# Reading an Interface One Substitution at a Time

A single glutamate on the target's first helix gives this site much of its character: it is an acidic spot among greasy side chains, with a flexible, partly basic tail alongside. The target is 2-oxo-4-hydroxy-4-carboxy-5-ureidoimidazoline decarboxylase from Microctonus, an enzyme of uric acid breakdown. The binder is a 79-residue minibinder. Structures and outcomes here are all computed from predicted models of the interface, not measured.

Target sequence: MASRQLLTIEEVNALKVEDFELLFRNIIECCPEAAQEIGLKRPFNTIVEFEKSFHNYIDNLDDIAAKEILLKKHPQLTGKISEDKISEESQNEQKSAGINSLNEEYKHNLKNLNKEYEMKFAFPFVICVRENTITTIIKEIQRRLMNNRTIELNNAIDEVKKICSLRLNDLVL

Starting binder sequence: MSSSSSSSSGSAEEREKRRAFLEILLELMRARANNDDDDDDDDEEDFAIVSQYSGVFSPEELRELLEWWRALRANFRAR

In silico complex, binder last:
Amino acid sequence: MASRQLLTIEEVNALKVEDFELLFRNIIECCPEAAQEIGLKRPFNTIVEFEKSFHNYIDNLDDIAAKEILLKKHPQLTGKISEDKISEESQNEQKSAGINSLNEEYKHNLKNLNKEYEMKFAFPFVICVRENTITTIIKEIQRRLMNNRTIELNNAIDEVKKICSLRLNDLVL
Amino acid sequence: MSSSSSSSSGSAEEREKRRAFLEILLELMRARANNDDDDDDDDEEDFAIVSQYSGVFSPEELRELLEWWRALRANFRAR
């Protein structure tokens, strides 16, 4: 049995409306409205077309306030991923003596950076965690803190699109 | 009236597994949509749902499906 169990685009097109809305309700974080609207555009010819419909939904949010509301629906990046990621990515023999203090240091640093980011931009820091390590996440929030708000809004929206694409790829071929 | 599909072919077993997989996925998603707490009952409920398909999937295939689902569920909780 293959380790990936994915729907084909034909299976997506054939779903009952309520089943489509259930499966894709959180492709865009906490935005089930997107799945409702996109489901009405079936049938799709390809996974690329289907994915683009989600990206277009985000791009068609026609003002900055709507994009900021979307960003605010994303959970704040806390210490959850750092504990698991650090133990796997920093896999060396140092786990016994320093793992808890390393995890606490990264948590503290990340918490402070998130607070500074939200104070400056008034929306949470969004990054596609699956494409990053804890060290690259910390570097990215520090780098993105230097942006003006217009540039940073665009960066954050690009990360939302990456998250959506990975979530779709978890479900559809 | 629509004609019935042809009798089973070499891929009929694959079609049955595909339909069962979709049914499992929908049931698992419904269970998470109705979940009020994140506790040990989630894992027991997922196991119960997947185990209903032991007539279609081998025990190893059911274990792989459950591991796949748990990874998927974890990915949706992380950003």
């Amino acid at each position: 049995m293959a380790s990936r169990q994915l729907l084909t685009i034909e299976e997506v097109n054939a779903l009952k409306v309520e089943d489509f809305e259930l499966l894709f309700r959180n492709i865009i974080e906490c935005c089930p409205e997107a799945a409702q609207e996109i489901g009405l555009k079936r049938p799709f010819n390809t996974i690329v077309e289907f994915e683009k419909s989600f990206h277009n939904y985000i791009d068609n949010l026609d003002d900055i306030a709507a994009k900021e509301i979307l960003l605010k629906k994303h959970p704040q990046l806390t210490g959850k991923i750092s504990e698991d990621k650090i133990s796997e990515e920093s896999q060396n023999e140092q786990k016994s003596a320093g793992i808890n203090s390393l995890n606490e240091e990264y948590k503290h640093n990340l918490k402070n950076l998130n607070k500074e980011y939200e104070m400056k931009f008034a929306f949470p820091f969004v990054i596609c965690v699956r494409e990053n390590t804890i060290t690259t996440i910390i570097k990215e929030i520090q780098r993105r803190l230097m942006n003006n708000r217009t540039i940073e809004l665009n960066n954050a929206i690009d990360e939302v699109k990456k998250i959506c694409s990975l979530r779709l790829n978890d479900l559809v071929l | 009236m629509s004609s019935s599909s042809s009798s089973s072919s070499g891929s009929a077993e694959e079609r049955e597994k595909r339909r069962a997989f979709l049914e499992i996925l929908l049931e698992l998603m419904r269970a998470r949509a109705n979940n009020d707490d994140d506790d040990d009952d989630d894992d027991e409920e997922d196991f119960a749902i997947v185990s209903q398909y032991s007539g279609v999937f081998s025990p190893e295939e059911l274990r792989e499906l459950l591991e796949w689902w748990r990874a998927l569920r974890a990915n949706f909780r992380a950003r």

The glutamate is target E11, and binder R18 forms a salt bridge with it. The binder's first helix also lays L22, L25, L26 and M29 along target residues L15, D19, L22 and L23. Its third helix, with L72, N75 and F76, faces target R130, R167, D170 and L171. The chain ends at R79, beside the target's P75 and V129.

## Step 1: L26K and R79K

Problem: Identify the impact of L26K together with R79K on the binding strength of this binder. L26 is in the first helix; R79 is the last residue.

Solution: Predicted binding strength decreases. L26 rests against target D19 and L23. K26 gains a salt bridge with D19 but loses L23. R79 gives up its hydrogen bonds to the backbones of target P75 and V129, and K79 touches C30 instead. The binder also shifts, and N75 loses R130. Perhaps the new charge pair does not repay the lost greasy contact, but the two substitutions cannot be separated. The starting design stays the best design so far.

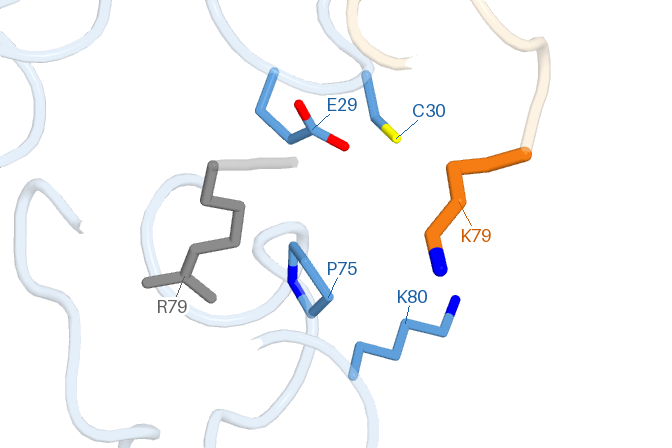
Close-up of R79K near target residues E29, C30, P75 and K80, with the old side chain gray, the new one orange and the target blue. Here and below, any dashes link polar atoms that lie close in one sampled model; the text counts only contacts that most of the models share.

## Step 2: R79G

Problem: Imagine a version of this binder that differs from the best design so far only by R79G, which removes the terminal side chain. How would its affinity for the target compare?

Solution: Comparable predicted affinity, roughly unchanged. The arginine's contacts with P75 and V129 disappear, and G79 merely comes near target K80 and R167. One inference is that the arginine's bonds were worth little overall, since it also placed a positive charge in a basic neighborhood. The starting design is kept.

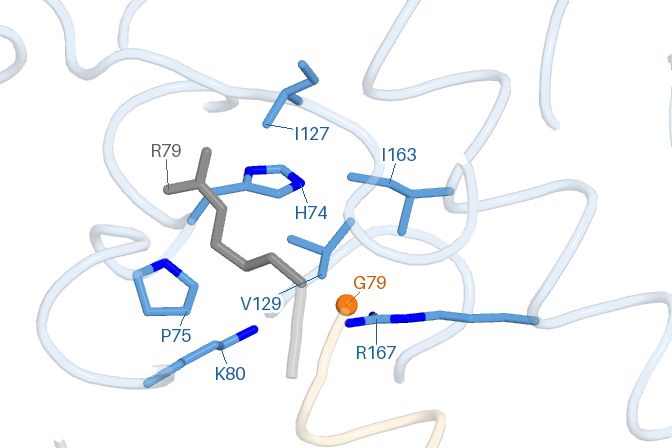
Close-up of R79G with target residues H74, P75, K80, I127, V129, I163 and R167.

## Step 3: L26G

Problem: Might the L26G variant be expected to bind the target more poorly? The substitution strips the side chain from a position facing D19 and L23.

Solution: No; predicted binding is similar. G26 only grazes D19, and the contact with L23 is gone. The binder shifts: L22 now reaches target E11 and M29 reaches D19, while L72 loses D170 and N75 loses R130. The new contacts may offset the lost ones, though this list does not settle it. The starting design is still the reference.

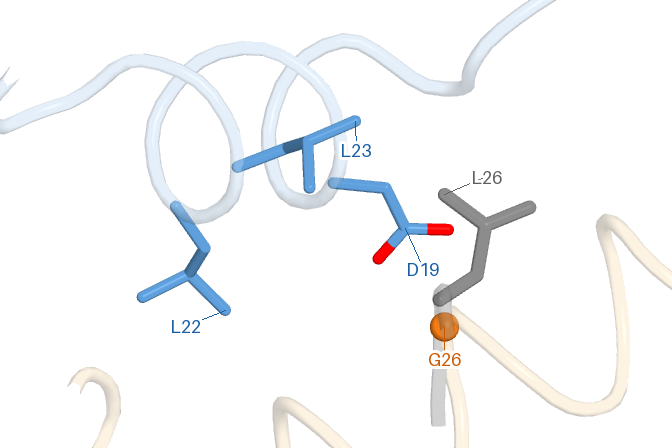
Close-up of L26G with target residues D19, L22 and L23.

## Step 4: A33D and R79N

Problem: Tell me whether A33D and R79N, made together, affect how the binder binds the target. A33 sits near the end of the first helix, close to target L22 and R25.

Solution: They seem to: predicted binding improves. A33 makes only slight contact, whereas D33 lies against L22 and forms a salt bridge with R25. N79 hydrogen-bonds to R130, touches I163, and bonds through its own backbone to K80. R18 and A78 gain backbone-directed bonds as well. An acid opposite a basic residue is a natural match, but the credit cannot be divided. This double variant becomes the best design so far.

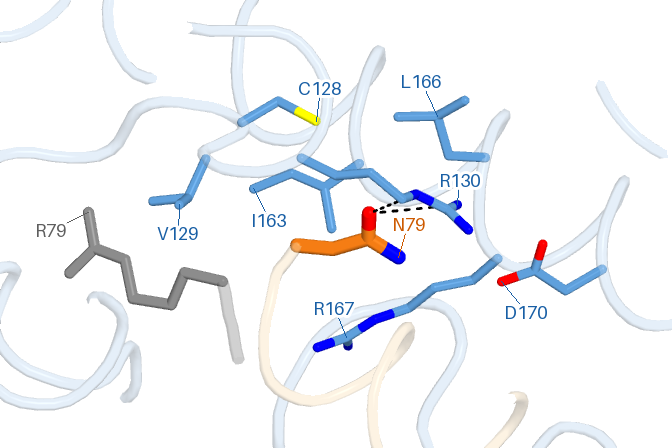
Close-up of R79N with target residues C128, V129, R130, I163, L166, R167 and D170.

## Step 5: A78L

Problem: Is binding to the target preserved, improved, or reduced following A78L? Position 78 is at the end of the third helix, where the alanine's backbone bonds to V129 and R130.

Solution: Preserved, by prediction. L78 loses those backbone bonds and only skims K80, V129 and R130. N79 also loses its hydrogen bonds to K80 and R130, and L65 loses target Q5. Those losses suggest a penalty, yet none is predicted; the contacts do not explain why. The design with D33 and N79 is retained.

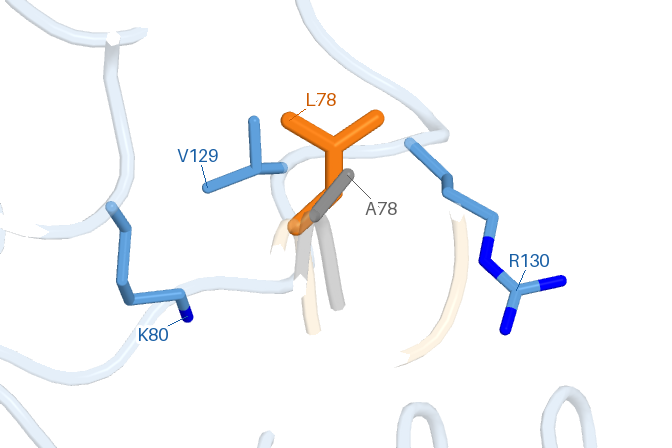
Close-up of A78L with target residues K80, V129 and R130.

## Step 6: F76W

Problem: Identify the impact of F76W on the binding strength of this binder. F76, in the third helix, lies against target I27, R167 and L171.

Solution: Predicted binding strength increases. W76 keeps all three contacts and the backbone hydrogen bond to R167, then adds N26 and a hydrogen bond to D170. N79 gains C128 and V129. Some contacts go, including the salt bridge between R30 and D19. Tryptophan is larger than phenylalanine and its ring system can hydrogen-bond, which probably suits a site mixing greasy and polar residues. As the only substitution, it earns the credit, and W76 joins the best design so far.

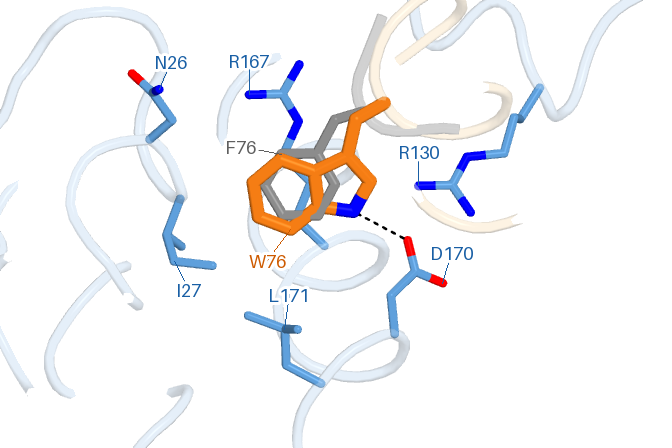
Close-up of F76W with target residues N26, I27, R130, R167, D170 and L171.

## Step 7: A78L beside W76

Problem: Imagine a version of this binder that differs from the best design so far only by A78L, now with W76 in place. How would its affinity for the target compare?

Solution: Comparable predicted affinity, roughly unchanged. A78 has only a faint contact with V129. L78 rests on V129 and R130, and its backbone hydrogen-bonds to K80. The added contact brings no predicted gain, perhaps because this edge of the interface contributes little. The design with W76 remains the reference.

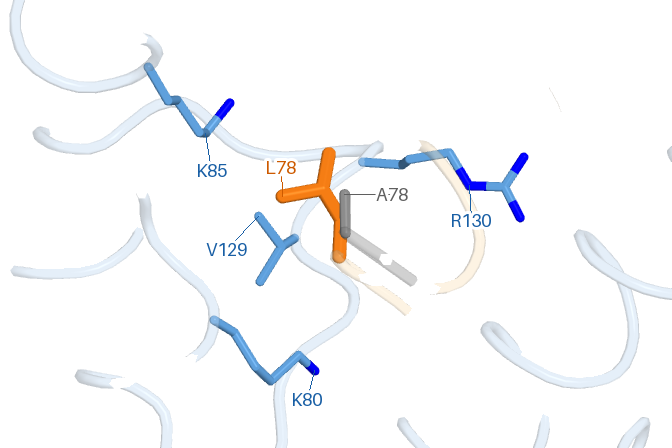
Close-up of A78L with target residues K80, K85, V129 and R130.

## Step 8: L26N and W68D

Problem: Might the variant carrying L26N and W68D be expected to bind the target more poorly? W68, in the third helix, lightly touches target Q5 and D170.

Solution: Yes, much poorer binding is predicted. The model cannot place this variant reliably, so no new contacts can be read. One plausible reason is that asparagine is a poor replacement for a greasy residue facing L23. Still, the pair was changed together and either member could be at fault. The best design so far is unchanged.

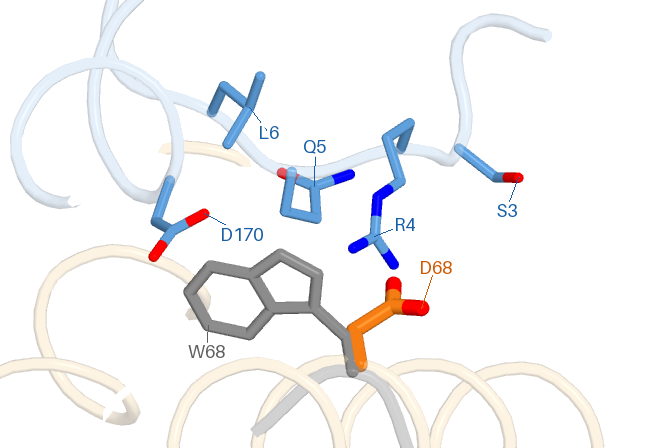
Close-up of W68D, laid onto the earlier design's pose, with target residues S3, R4, Q5, L6 and D170.

## Step 9: N75Q and N79T

Problem: Tell me whether N75Q and N79T together affect how the binder binds the target. N75 lies against R130; N79 touches C128, V129 and I163.

Solution: They seem to: predicted binding weakens. Q75 keeps R130. T79 keeps I163 and gains a backbone bond to K80, but loses C128 and V129, including the side-chain hydrogen bond to V129's backbone. The lost contacts at 79 are the likelier cause, though the pair leaves this open. N75 and N79 stay.

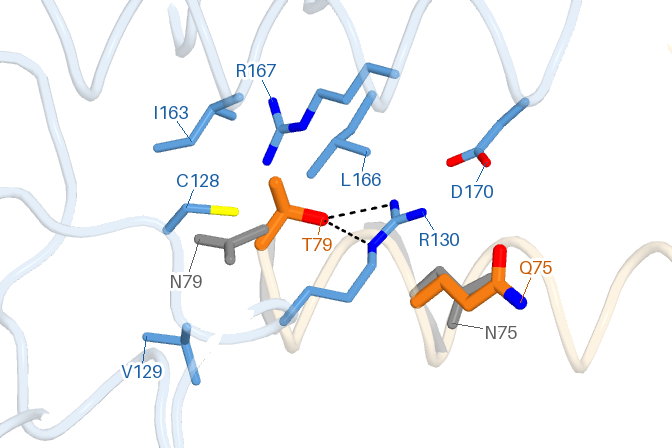
Close-up of N79T and N75Q with target residues C128, V129, R130, I163, L166, R167 and D170.

## Step 10: L26N, L72W and N75D

Problem: Is binding to the target preserved, improved, or reduced following L26N, L72W and N75D? L72 sits against D170, and N75 against R130.

Solution: Greatly reduced, by prediction. Again the model finds no trustworthy placement, so there are no contacts to compare. D75 would put a negative charge near basic R130, so charge at that position offers no obvious explanation. L26N is present here as it was in step 8, but it has not been tried alone. The best design so far stands.

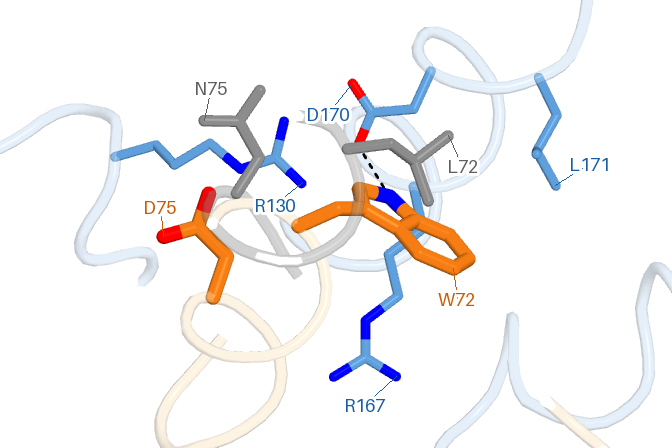
Close-up of L72W and N75D with target residues R130, R167, D170 and L171.

## Step 11: D33I and N75Q

Problem: Identify the impact of D33I with N75Q on the binding strength of this binder. D33 currently holds a salt bridge with R25.

Solution: Predicted binding strength is essentially unaffected. I33 loses the salt bridge but touches both L22 and R25. Q75 keeps R130 and adds a hydrogen bond to it, while E61 gains target M1. Greasy contact with L22 may make up for the missing charge pair. D33 and N75 are retained.

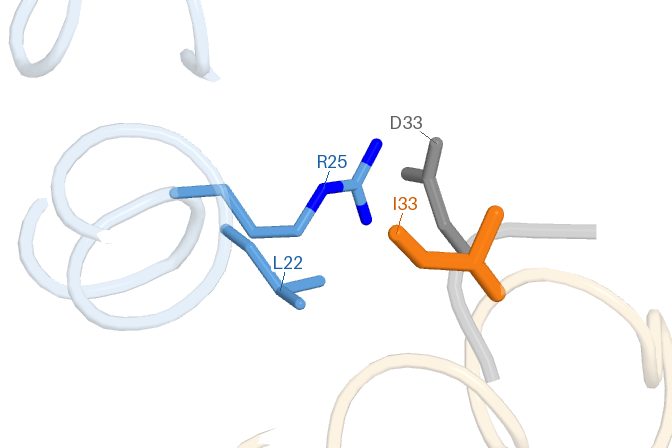
Close-up of D33I with target residues L22 and R25.

## Step 12: R77K

Problem: Imagine a version of this binder that differs from the best design so far only by R77K, near the end of the third helix. How would its affinity for the target compare?

Solution: Comparable predicted affinity, roughly unchanged. R77 has no lasting contact with the target, and K77 comes only marginally close to K80. Both side chains are positively charged, so a small effect is unsurprising. R77 stays.

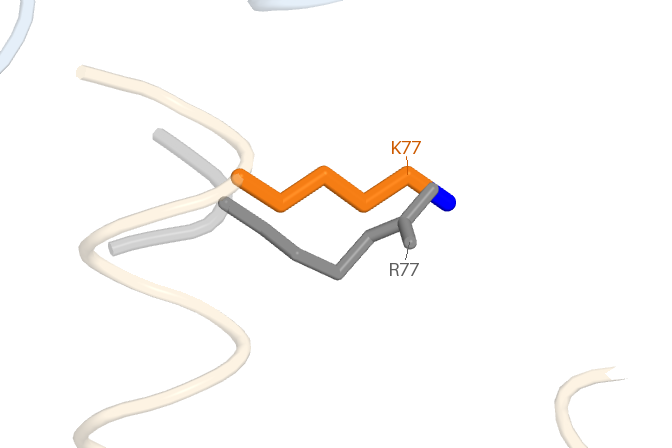
Close-up of R77K, with no target residue close enough to be drawn.

## Step 13: F21L, E64Q and L72Q

Problem: Might the variant carrying F21L, E64Q and L72Q be expected to bind the target more poorly? F21 touches Q5, L72 touches D170, and E64 has no steady contact.

Solution: Yes, much poorer binding is predicted. L21 moves from Q5 to L6, Q72 nearly loses D170, and Q64 remains without a steady partner. The binder shifts, costing M29 its contact with L171 and N75 its contact with R130, although R30 regains a salt bridge with D19. Smaller or more polar side chains may cover the site less well, but no single substitution can be blamed. The best design so far is kept.

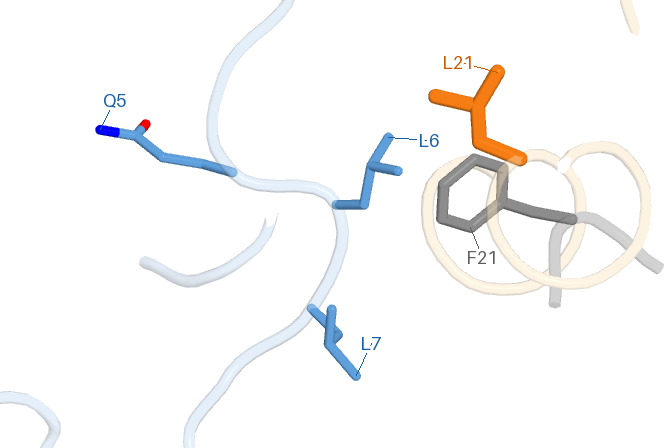
Close-up of F21L with target residues Q5, L6 and L7.

## Step 14: L22V, W68N and L72V

Problem: Tell me whether L22V, W68N and L72V together affect how the binder binds the target. L22 rests on L15, W68 grazes Q5 and D170, and L72 touches D170.

Solution: They seem to: predicted binding improves. N68 hydrogen-bonds to Q5 and lies against it. V72 keeps D170, while V22 has only light contact with L7, E11 and L15. F21 gains L6, L25 gains L7 and L65 gains Q5; N79 loses C128. Pairing polar N68 with polar Q5 is a sensible match, but the three changes share the credit. All three enter the best design so far.

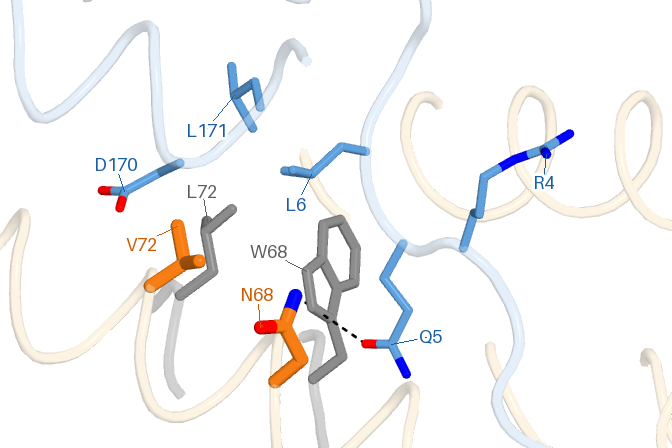
Close-up of W68N and L72V with target residues R4, Q5, L6, D170 and L171.

## Step 15: D33F and E64G

Problem: Is binding to the target preserved, improved, or reduced following D33F and E64G? E64 now makes light contact with M1, A2, S3 and Q5.

Solution: Greatly reduced, by prediction. F33 touches L22 and R25 without the salt bridge, and G64 loses its faint contacts. The binder shifts: L25 loses L7, N68 loses Q5 and W76 loses I27. Glycine tends to loosen a helix, which may contribute, but the bulky F33 is equally open to suspicion. D33 and E64 stay.

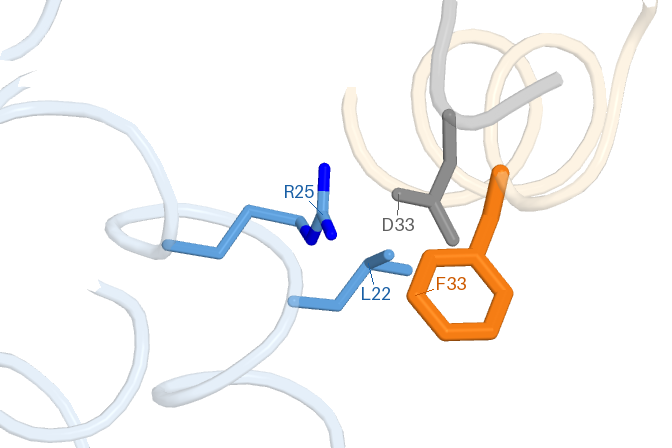
Close-up of D33F with target residues L22 and R25.

## Step 16: L26I and A78L

Problem: Identify the impact of L26I with A78L on the binding strength of this binder.

Solution: Predicted binding strength is essentially unaffected. I26 keeps D19 and L23, and L78 rests on V129. V22 gains L7 and E11, and R30 gains a salt bridge with D19, without a predicted benefit. Leucine and isoleucine are equally greasy and alike in size, which fits the small effect. The design from step 14 is kept.

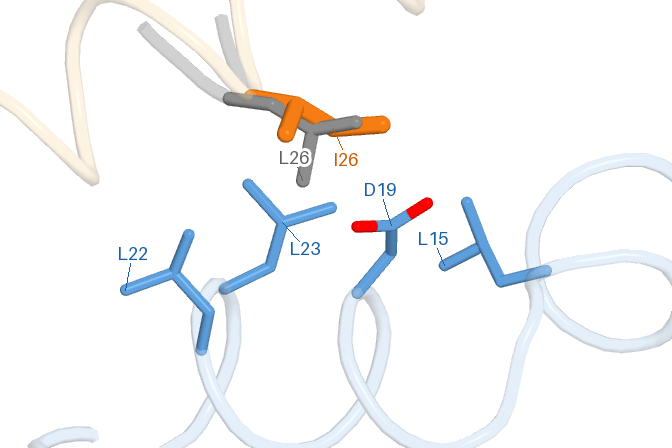
Close-up of L26I with target residues L15, D19, L22 and L23.

## The final design

The overall best is the step 14 design, carrying L22V, A33D, W68N, L72V, F76W and R79N. It is predicted to bind far better than the starting binder.

Final binder sequence: MSSSSSSSSGSAEEREKRRAFVEILLELMRARDNNDDDDDDDDEEDFAIVSQYSGVFSPEELRELLENWRAVRANWRAN

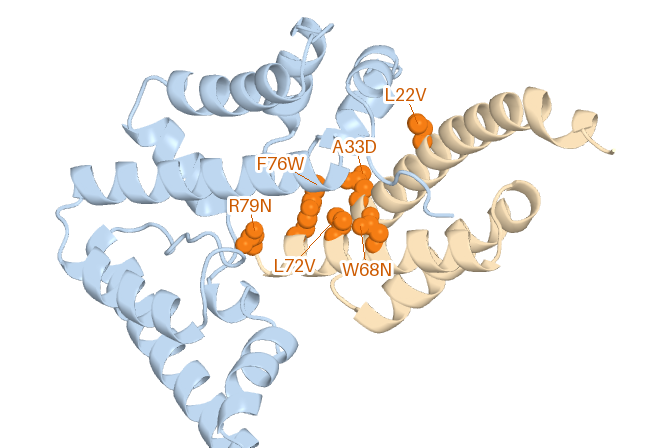
The whole final complex, with the target pale blue, the binder pale orange and the side chains that differ from the start shown as orange spheres.

## What this target wants from a binder

The predictions favor a large aromatic residue at 76, where tryptophan covers N26, I27, R167 and L171 and bonds to D170. This is the clearest lesson, because F76W was tried alone.

On the first helix, they favor R18 facing E11 and greasy residues at 25, 26 and 29 along L7, L22, L23 and L171. Position 26 accepts isoleucine, and even glycine was tolerated in the starting design; lysine and asparagine appeared only in weakened combinations. At 33, aspartate suits R25, isoleucine also seems acceptable, and phenylalanine is doubtful.

On the third helix, asparagine at 68 suits Q5, and a small greasy valine at 72 works beside D170, though both arrived together. Asparagine at 75 meets R130. At 79, asparagine reaches V129 and I163; lysine and threonine came with losses. Positions 77 and 78 look permissive.

Avoid judging by contact alone: A78L added contacts without any predicted gain. Be wary, too, of changing several core positions at once, since those losses remain the hardest to explain.